# Notebook: redesigning an antibody Fv against a TnpB accessory protein

The target was the IS66 family insertion sequence element accessory protein TnpB from Planctomycetaceae. Everything below, structures and binding outcomes alike, was computed; nothing was measured.

Target: MIGLSRAMRVFVCTVPTDMRRSFDGLFGMAEQLMKQDPLSGHLFVFRNRNRDRLKLMYWDKDGMAIWYKCRAKGGFQLTTDLHPSDEKQKSAEITIDELSLLLGGIDSLR

Starting Fv, heavy then light chain: VH: EVQLQQSGAELVKPGASVKLSCTASGFDITKYYTHWVKQRPEQGLEWIGRIFLMVRYTKYDPKFQGKATITADTSSNAAYLQLSSLTSEDTAVYFCARQDDGPLYWGQGTLVTVSS VL: DIVLTQSPASLAVSLGQRATISCRASESVYLNGNNLLHWYQQKPGQPPKLLIYRASNLESGIPTRFSGSGSRTDFTLTINPVEADDVATYYCQQALVTSIAFGGGTKLEIK

Predicted structure:
């Protein structure tokens, strides 16, 4: 289970992500594309082009963790999809409530 | 006690390579960025690069790509800087530093002297 | 890449007077509520020693005559009053996520 805190911020990479990337690849994307410190304790969200796979990466002081899910039906719906024309924006912040919907609420509507 | 202890001074010939060490005591080096910084005699500080060993992520200043290789070893709790194809321009003190919630905390430095 | 420009390159100040050292960043170093700019003192033959972190916070064990101020792109280190032990070179450093940059240094001397 992912431990969430009130101080944790959630950043979504808006660039489709190759899910073969592991710790070093996603670390680089958070740093270079998203301009965020992967060791900050914030949560970094990556989704593939087909939107059926999601990785969450975070530092928990004991290690770097990746939570990875392939969704059986449908896809992962991001609120950032409402603004698809901004090709220069590589990162967007979402709320904890938006993350909760991404992980469970939207899927449960199907 | 938190310390970074660097290897001793090196006197090396042009064209050779050297590998410097930086050993952490009192903390787990894999949980922090470890940086390397060059300082030529009577000159300023030049960032070489950093490593985050937990995920084996390195980043270099473009100026040092091809010159410097940063590695680390969990079993020895140490980071290393390898310098290749040494010239007189590489004569400098080399510092390792741990990044601790923003600022750097430095080792004592290692002098490398390149002479024929 | 963020460039830090320190001024002056050298500074001579009488004992007991105020020394002011400037650091200007080519881009804002403000991230997530913090100015990620730090000040170091370096004496010959020694590693740099942290004085001020995140623009204005005094490191433990550093005398209160050292202070830092500024925001985003313009930062100042102030030493007041200057003492003989303060003869050193002073560096600013930014630690914005993707890279580290240092200012060119300011050499402080007693006149």
């Amino acid at each position: 289970m992912i431990g969430l805190s009130r101080a944790m911020r959630v950043f979504v990479c808006t660039v489709p992500t190759d899910m073969r990337r592991s710790f070093d690849g996603l670390f680089g994307m958070a740093e270079q594309l998203m301009k965020q410190d992967p060791l900050s304790g914030h949560l970094f969200v990556f989704r593939n082009r087909n939107r059926d796979r999601l990785k969450l990466m975070y530092w928990d002081k004991d290690g770097m963790a990746i939570w990875y899910k392939c969704r059986a039906k449908g896809g992962f719906q991001l609120t950032t999809d409402l603004h698809p024309s901004d090709e220069k924006q590589k990162s967007a912040e979402i709320t904890i409530d938006e993350l909760s919907l991404l992980l469970g609420g939207i899927d449960s509507l199907r | 006690e938190v310390q970074l202890q660097q290897s001793g001074a090196e006197l090396v010939k042009p064209g050779a390579s050297v590998k410097l060490s930086c050993t952490a005591s009192g903390f787990d080096i894999t949980k922090y960025y470890t940086h390397w910084v060059k300082q030529r005699p009577e000159q300023g500080l030049e960032w070489i690069g950093r490593i985050f060993l937990m995920v084996r992520y390195t980043k270099y200043d473009p100026k040092f790509q091809g010159k410097a290789t940063i590695t680390a070893d969990t079993s020895s709790n140490a980071a290393y800087l390898q310098l290749s194809s040494l010239t007189s321009e590489d004569t400098a003190v080399y510092f390792c530093a741990r990044q601790d919630d923003g600022p750097l905390y430095w080792g004592q430095g290692t002098l490398v002297t390149v002479s024929s | 890449d963020i460039v830090l420009t320190q001024s002056p390159a050298s500074l001579a100040v009488s004992l007991g007077q105020r020394a002011t050292i400037s650091c200007r960043a080519s881009e804002s170093v403000y991230l997530n509520g913090n100015n990620l700019l730090h000040w170091y003192q370096q004496k010959p033959g020694q590693p740099p020693k942290l004085l001020i972190y995140r623009a204005s916070n005094l490191e433990s064990g550093i005398p209160t005559r050292f202070s830092g101020s500024g925001s985003r792109t313009d930062f100042t280190l102030t030493i007041n009053p200057v003492e003989a032990d303060d003869v050193a070179t002073y560096y600013c450093q930014q630690a914005l996520v993707t890279s580290i940059a240092f200012g060119g240094g300011t050499k402080l001397e007693i006149k």

Residues are numbered sequentially along each chain, not by an antibody scheme.

## The starting pose

The modelled Fv sat over a mixed patch of the target: greasy F23, F27, L39, W59 and M64, ringed by charged and polar E31, Q32, K35, Q36 and D37. The heavy chain covered the greasy part. Its Y33 packed on target F27 and L39 and hydrogen-bonded to D37, F52 lay against F27, L39 and W59, and V55 filled in against F23, F27 and M64. M54 and K31 leaned on W59. Y57 packed on F27, G28 and E31 and hydrogen-bonded to E31 and Q32, while R50 formed a salt bridge with E31. The light chain reached the polar rim: N32 contacted R9 and Q36, V97 packed on E31, Q36 and D37, and T98 rested on K35.

This design was the first parent. Each trial changed the current parent, and a change was kept only if the result was predicted to bind better.

## Trial 1: heavy Y33M, heavy R50N, light N32E

Three contact residues changed together. Heavy Y33 packed on target F27 and L39 and bonded to D37; heavy R50 held the salt bridge to E31; light N32 hydrogen-bonded to R9 and Q36.

The trio was predicted to weaken binding, by a wide margin, and the parent stayed. The model gave no trustworthy placement for the new side chains. R50N removed the positive charge facing E31, which may have contributed, but the three effects cannot be separated.

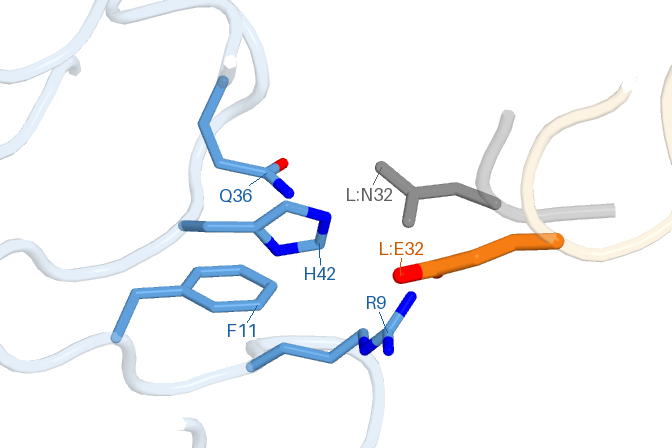
Light N32E laid onto the earlier pose, near target R9, F11, Q36 and H42 (old side chain gray, new orange, target blue). Only one of the repeated predictions is pictured each time, with dashes for its possible hydrogen bonds; the description keeps to bonds found in a majority of the models.

## Trial 2: heavy F52L

Heavy F52, in CDR-H2, packed on target F27, L39 and W59. Leucine is also greasy, but smaller and without a ring.

Relative to the parent, F52L seemed in the modelling to disfavor complex formation with the target, and strongly. The parent stayed. No reliable pose emerged for L52. The likely reason is lost aromatic surface: being greasy was apparently not enough here.

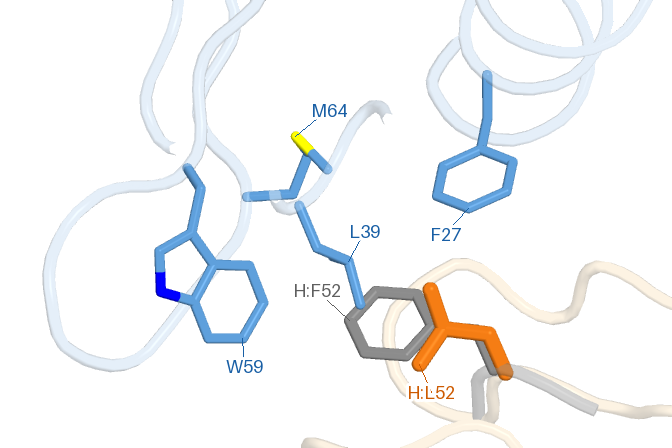
Heavy F52L, with target F27, L39, W59 and M64.

## Trial 3: heavy R50S

Heavy R50 was changed alone this time, to a small, neutral serine. Its one listed contact was the salt bridge to target E31.

By prediction, R50S probably impaired binding, a plain loss, and the parent stayed. S50 could not be placed with confidence. Serine carries no charge, so it could not have kept the salt bridge, which probably explains the loss.

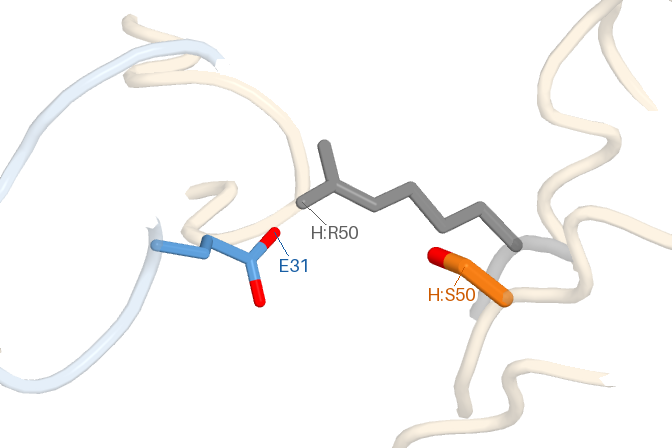
Heavy R50S, with target E31.

## Trial 4: heavy Y33N, light N32D, light T98V

Heavy Y33 again covered target F27 and L39 and bonded to D37. Light N32 bonded to R9 and Q36, and light T98 packed on K35.

Together these changes were predicted to weaken binding by a large amount, so the parent was unchanged. The new contacts could not be modelled dependably. Y33N swapped an aromatic ring for a small polar group beside greasy residues, a plausible contributor, though the set does not isolate it.

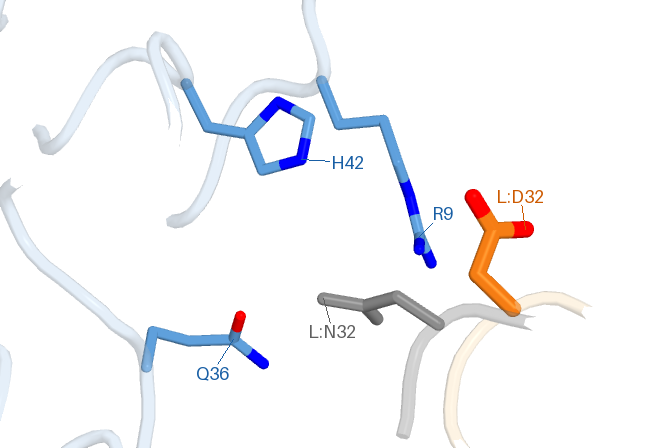
Light N32D laid onto the earlier pose, near target R9, Q36 and H42.

## Trial 5: light L36Y

Light L36 lies in CDR-L1 but had no steady contact with the target. The change put a larger, aromatic residue there.

Relative to the parent, L36Y seemed to leave predicted complex formation with the target about unaffected, and it was not carried forward. Y36 made no steady contact either, which fits the flat result.

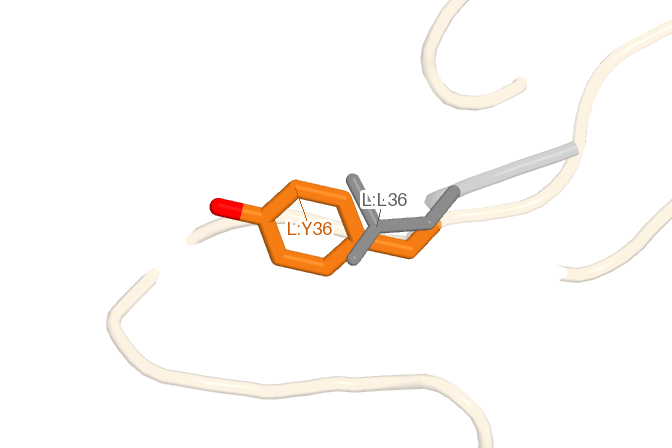
Light L36Y, with no target residue close enough to be drawn.

## Trial 6: heavy Y57K

Heavy Y57 packed on target F27, G28 and E31 and hydrogen-bonded to E31 and Q32. Lysine would bring a positive charge close to acidic E31, at the cost of the ring.

Y57K probably impaired binding, with a large predicted loss, and the parent stayed. K57 had no dependable pose. The inference is that a charge near E31 did not make up for the lost aromatic packing.

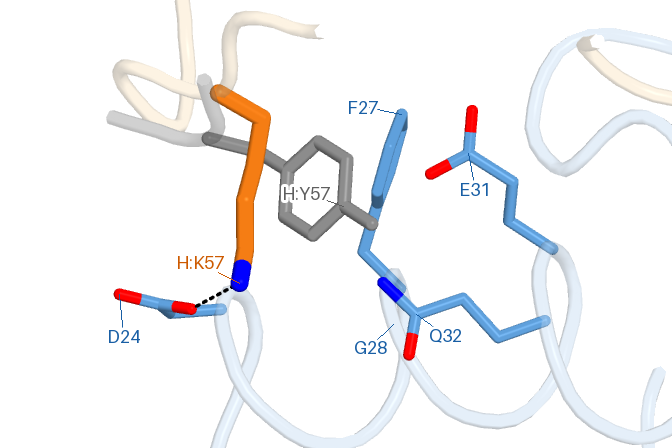
Heavy Y57K, with target D24, F27, G28, E31 and Q32.

## Trial 7: light L31Y

Light L31, in CDR-L1, only grazed target K35 and Q36. Tyrosine offered a ring and a hydroxyl in its place.

L31Y was predicted to improve binding, a plain gain, and it became the new parent. Y31 packed on Q36 and D37 and hydrogen-bonded to Q36 and to the backbone of D37. Next door, light N32 gave up its bond to Q36 and took up H42 instead. The likely reason is that tyrosine could both pack and hydrogen-bond on this polar rim, where leucine could only pack.

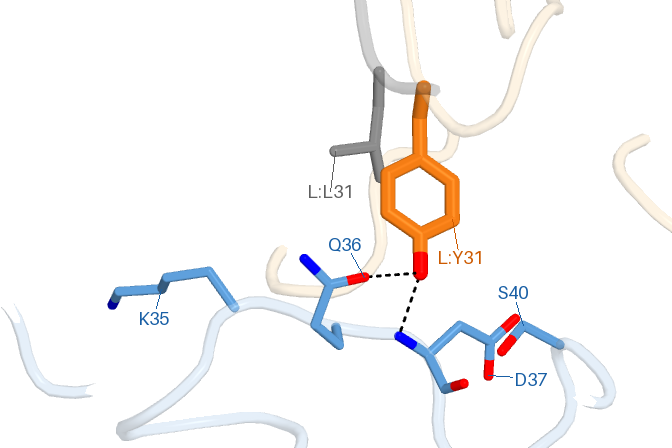
Light L31Y, with target K35, Q36, D37 and S40.

## Trial 8: light Y31L, light N32L

This pair returned position 31 to leucine and made its neighbor leucine too. Light Y31 held target Q36 and D37; light N32 bonded to and packed on H42.

Relative to the parent, the pair seemed by prediction to strongly disfavor complex formation with the target. The parent stayed. Neither leucine was placed convincingly. Both changes removed hydrogen-bonding side chains from a polar area, the probable cause, but their shares are unknown.

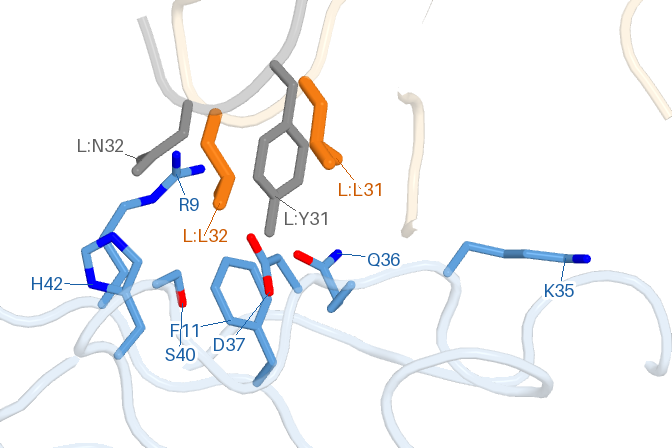
Light Y31L and N32L, with target R9, F11, K35, Q36, D37, S40 and H42.

## Trial 9: heavy M54L

Heavy M54 packed on target W59 and G63. Leucine is similar in size and greasiness.

M54L probably made no real difference to predicted binding, and the parent was kept. L54 still packed on W59 but lost G63. One greasy, non-aromatic side chain seems to have stood in for another.

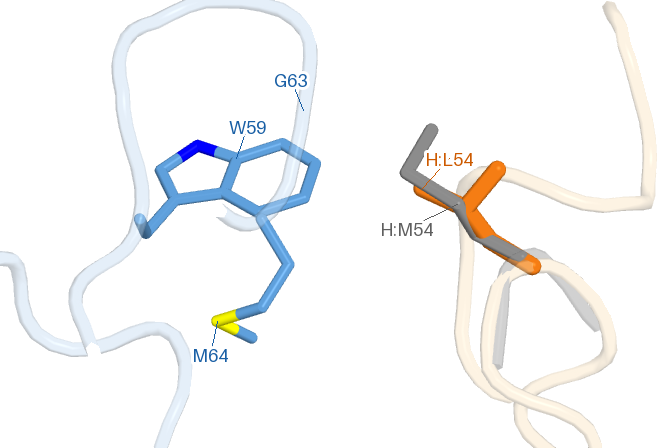
Heavy M54L, with target W59, G63 and M64.

## Trial 10: heavy T30S, light T98W

Heavy T30 had no steady target contact. Light T98, in CDR-L3, packed only on target K35, and tryptophan is far larger.

The pair was predicted to improve binding, a plain gain, and became the new parent. S30 still touched nothing steadily, while W98 packed on E31, Q32, K35 and Q36. Elsewhere, heavy Y33 moved its hydrogen bond from D37 to E31, heavy K59 began packing on Q32, heavy K31 left W59, and heavy Y57 lost its bond to Q32. The broad surface of W98 is the likelier source of the gain, though the changes were not tested apart.

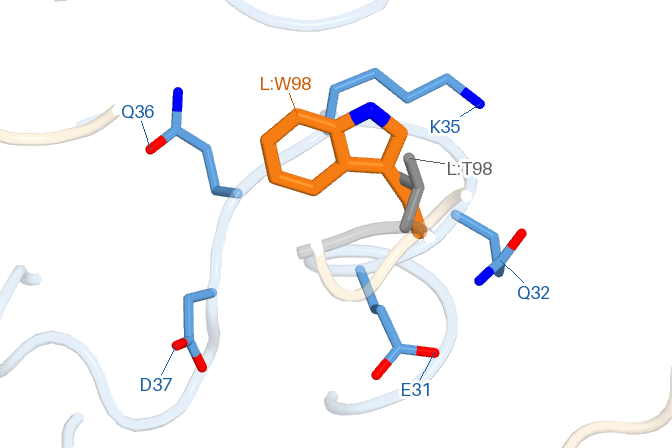
Light T98W, with target E31, Q32, K35, Q36 and D37.

## Trial 11: heavy Y57L, light Y31R

Heavy Y57 packed on target F27, G28 and E31 and bonded to E31. Light Y31 packed on Q36 and D37, with hydrogen bonds to Q36 and the D37 backbone.

Relative to the parent, the two changes seemed in the modelling to disfavor complex formation with the target by a large margin. The parent stayed. Neither new residue settled into a credible pose. Both changes gave up an aromatic ring at a contact position, a probable but shared cause.

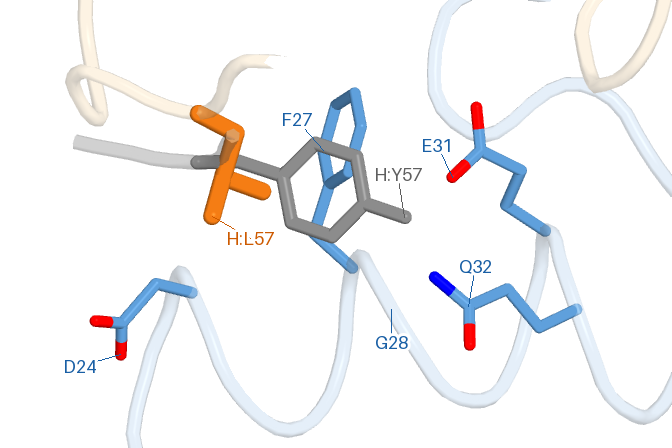
Heavy Y57L, with target D24, F27, G28, E31 and Q32.

## Trial 12: heavy F52V, light Y31D, light N32A

Heavy F52 packed on target F27, L39 and W59. Light Y31 held Q36 and D37, and light N32 bonded to H42.

The trio probably impaired binding, with a large predicted loss, and the parent was kept. The model could not fix the new contacts. Y31D placed a negative charge near target D37, and F52V shrank an aromatic residue to a small one; either could have hurt.

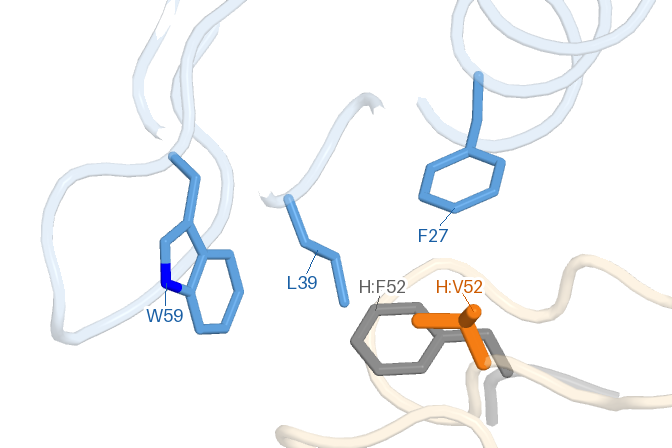
Heavy F52V, with target F27, L39 and W59.

## Trial 13: light Y31L, light A95N, light I100Y

Light Y31 again gripped target Q36 and D37. Light A95 and I100, both in CDR-L3, had no steady target contact.

The set was predicted to weaken binding, a plain loss, and the parent stayed. L31 merely skimmed K35 and Q36, and N95 and Y100 still reached nothing steadily. Light N32 swapped H42 for R9 and Q36, and light W98 lost its packing on E31 and Q36. Losing the tyrosine's hydrogen bonds probably mattered, but the CDR-L3 changes may have played a part.

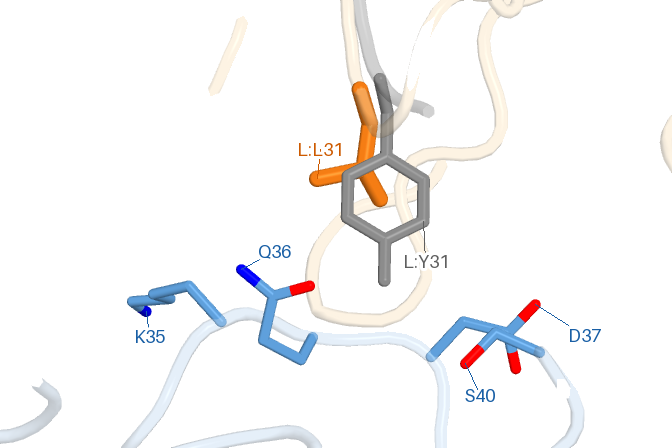
Light Y31L, with target K35, Q36, D37 and S40.

## Trial 14: light Y31L, light W98Y

Light Y31 contacted target Q36 and D37; light W98 packed on E31, Q32, K35 and Q36. Tyrosine at 98 would stay aromatic but be smaller.

Relative to the parent, the pair seemed by prediction to disfavor complex formation with the target, plainly. The parent stayed. L31 made only slight contact with K35 and Q36, Y98 kept Q32 and K35 alone, and light N32 traded H42 for R9. Reduced contact at both positions is the likely reason.

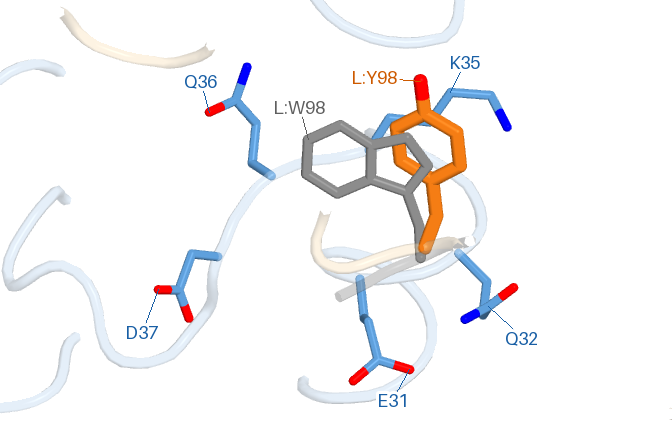
Light W98Y, with target E31, Q32, K35, Q36 and D37.

## Trial 15: heavy Y57N, light W98Y

Heavy Y57 packed on target F27, G28 and E31 and bonded to E31. Light W98 covered E31, Q32, K35 and Q36.

The pair probably impaired binding, a plain predicted loss, and the parent stayed. N57 bonded to D24 and packed only on F27; Y98 hardly met E31. Heavy Y33 returned from E31 to D37, heavy K31 regained W59, light V97 gained Q36, and heavy K59 lost Q32. These gains apparently did not repay the two smaller side chains.

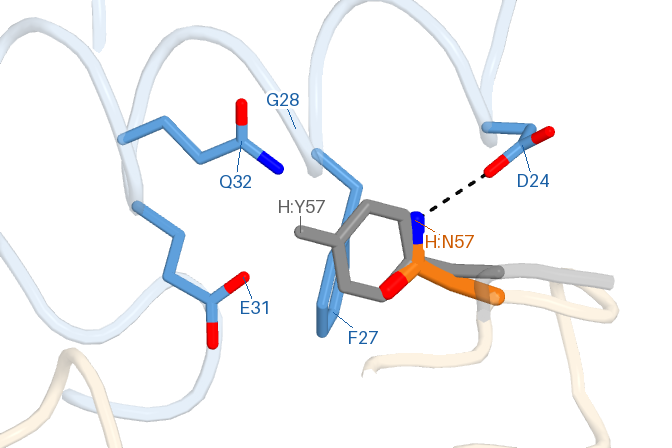
Heavy Y57N, with target D24, F27, G28, E31 and Q32.

## Trial 16: heavy Y33N

Heavy Y33, now changed alone, packed on target F27 and L39 and hydrogen-bonded to E31.

Y33N was predicted to weaken binding, and heavily, so the parent stayed. N33 had no pose worth trusting. Asparagine is polar but has no ring to cover F27 and L39, the likely reason for the loss.

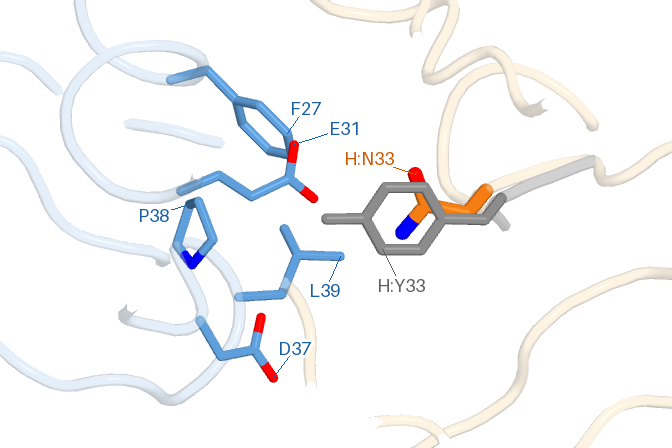
Heavy Y33N, with target F27, E31, D37, P38 and L39.

## Trial 17: heavy R50K, heavy F52Y, heavy K59Y

Three CDR-H2 residues changed. Heavy R50 formed the salt bridge to target E31, F52 packed on F27, L39 and W59, and K59 packed on Q32.

Relative to the parent, the trio seemed by prediction to favor complex formation with the target, a plain gain, and became the new parent. K50 kept the salt bridge. Y52 kept F27 and L39 but let go of W59. Y59 packed on Q32 and added a hydrogen bond to it. Charge and aromaticity were preserved at 50 and 52, and the added bond at 59 may have helped, but no single change can claim the gain.

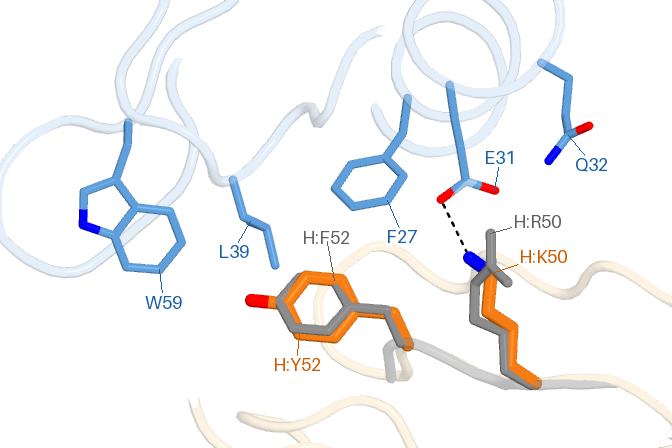
Heavy R50K and F52Y, with target F27, E31, Q32, L39 and W59.

## The overall best design

The design from trial 17 was the overall best, predicted to bind far better than the start. It combined light L31Y, heavy T30S with light T98W, and heavy R50K, F52Y and K59Y. Confidence in its modelled interface was moderate.

Best design, heavy then light chain: VH: EVQLQQSGAELVKPGASVKLSCTASGFDISKYYTHWVKQRPEQGLEWIGKIYLMVRYTYYDPKFQGKATITADTSSNAAYLQLSSLTSEDTAVYFCARQDDGPLYWGQGTLVTVSS VL: DIVLTQSPASLAVSLGQRATISCRASESVYYNGNNLLHWYQQKPGQPPKLLIYRASNLESGIPTRFSGSGSRTDFTLTINPVEADDVATYYCQQALVWSIAFGGGTKLEIK

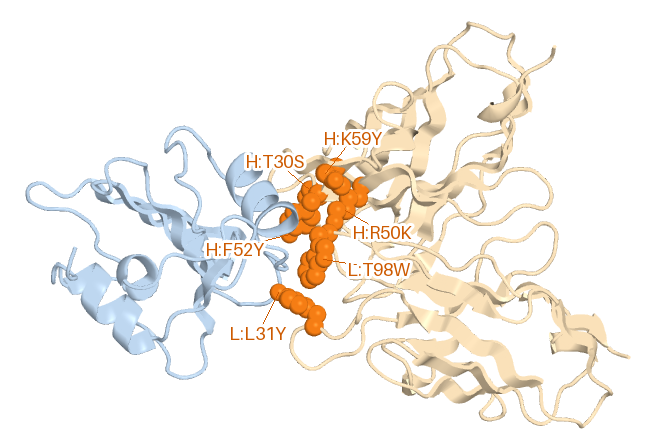
The whole complex, target pale blue and binder pale orange, with side chains that differ from the start as orange spheres.

## What this target wants from a binder

The predictions favor an aromatic heavy-chain core over target F27 and L39. Position 33 wants tyrosine: asparagine alone cost a great deal. Position 52 wants a ring: leucine alone failed badly, while tyrosine was accepted within a winning set. Position 57 also favors tyrosine, since lysine alone lost heavily, and leucine and asparagine lost in combinations. Position 54, against W59, is more forgiving and took leucine without a clear change.

Heavy position 50 should carry a positive charge for target E31. Serine alone weakened predicted binding, whereas lysine kept the salt bridge. Tyrosine at heavy 59 looks promising against Q32, though it was never tested alone.

On the light chain, tyrosine at 31 has the clearest support, having improved the prediction alone by engaging Q36 and D37. A large aromatic at 98 looks favorable, with tryptophan ahead of tyrosine, but every test there included other changes. Asparagine at 32 is best kept for now: its acidic, alanine and leucine replacements all appeared in losing sets, none alone.

What to avoid, then, is trading contact-making rings for small, greasy or charged side chains, or neutralizing heavy position 50. Changes at positions without target contact, such as light L36, offer little to expect.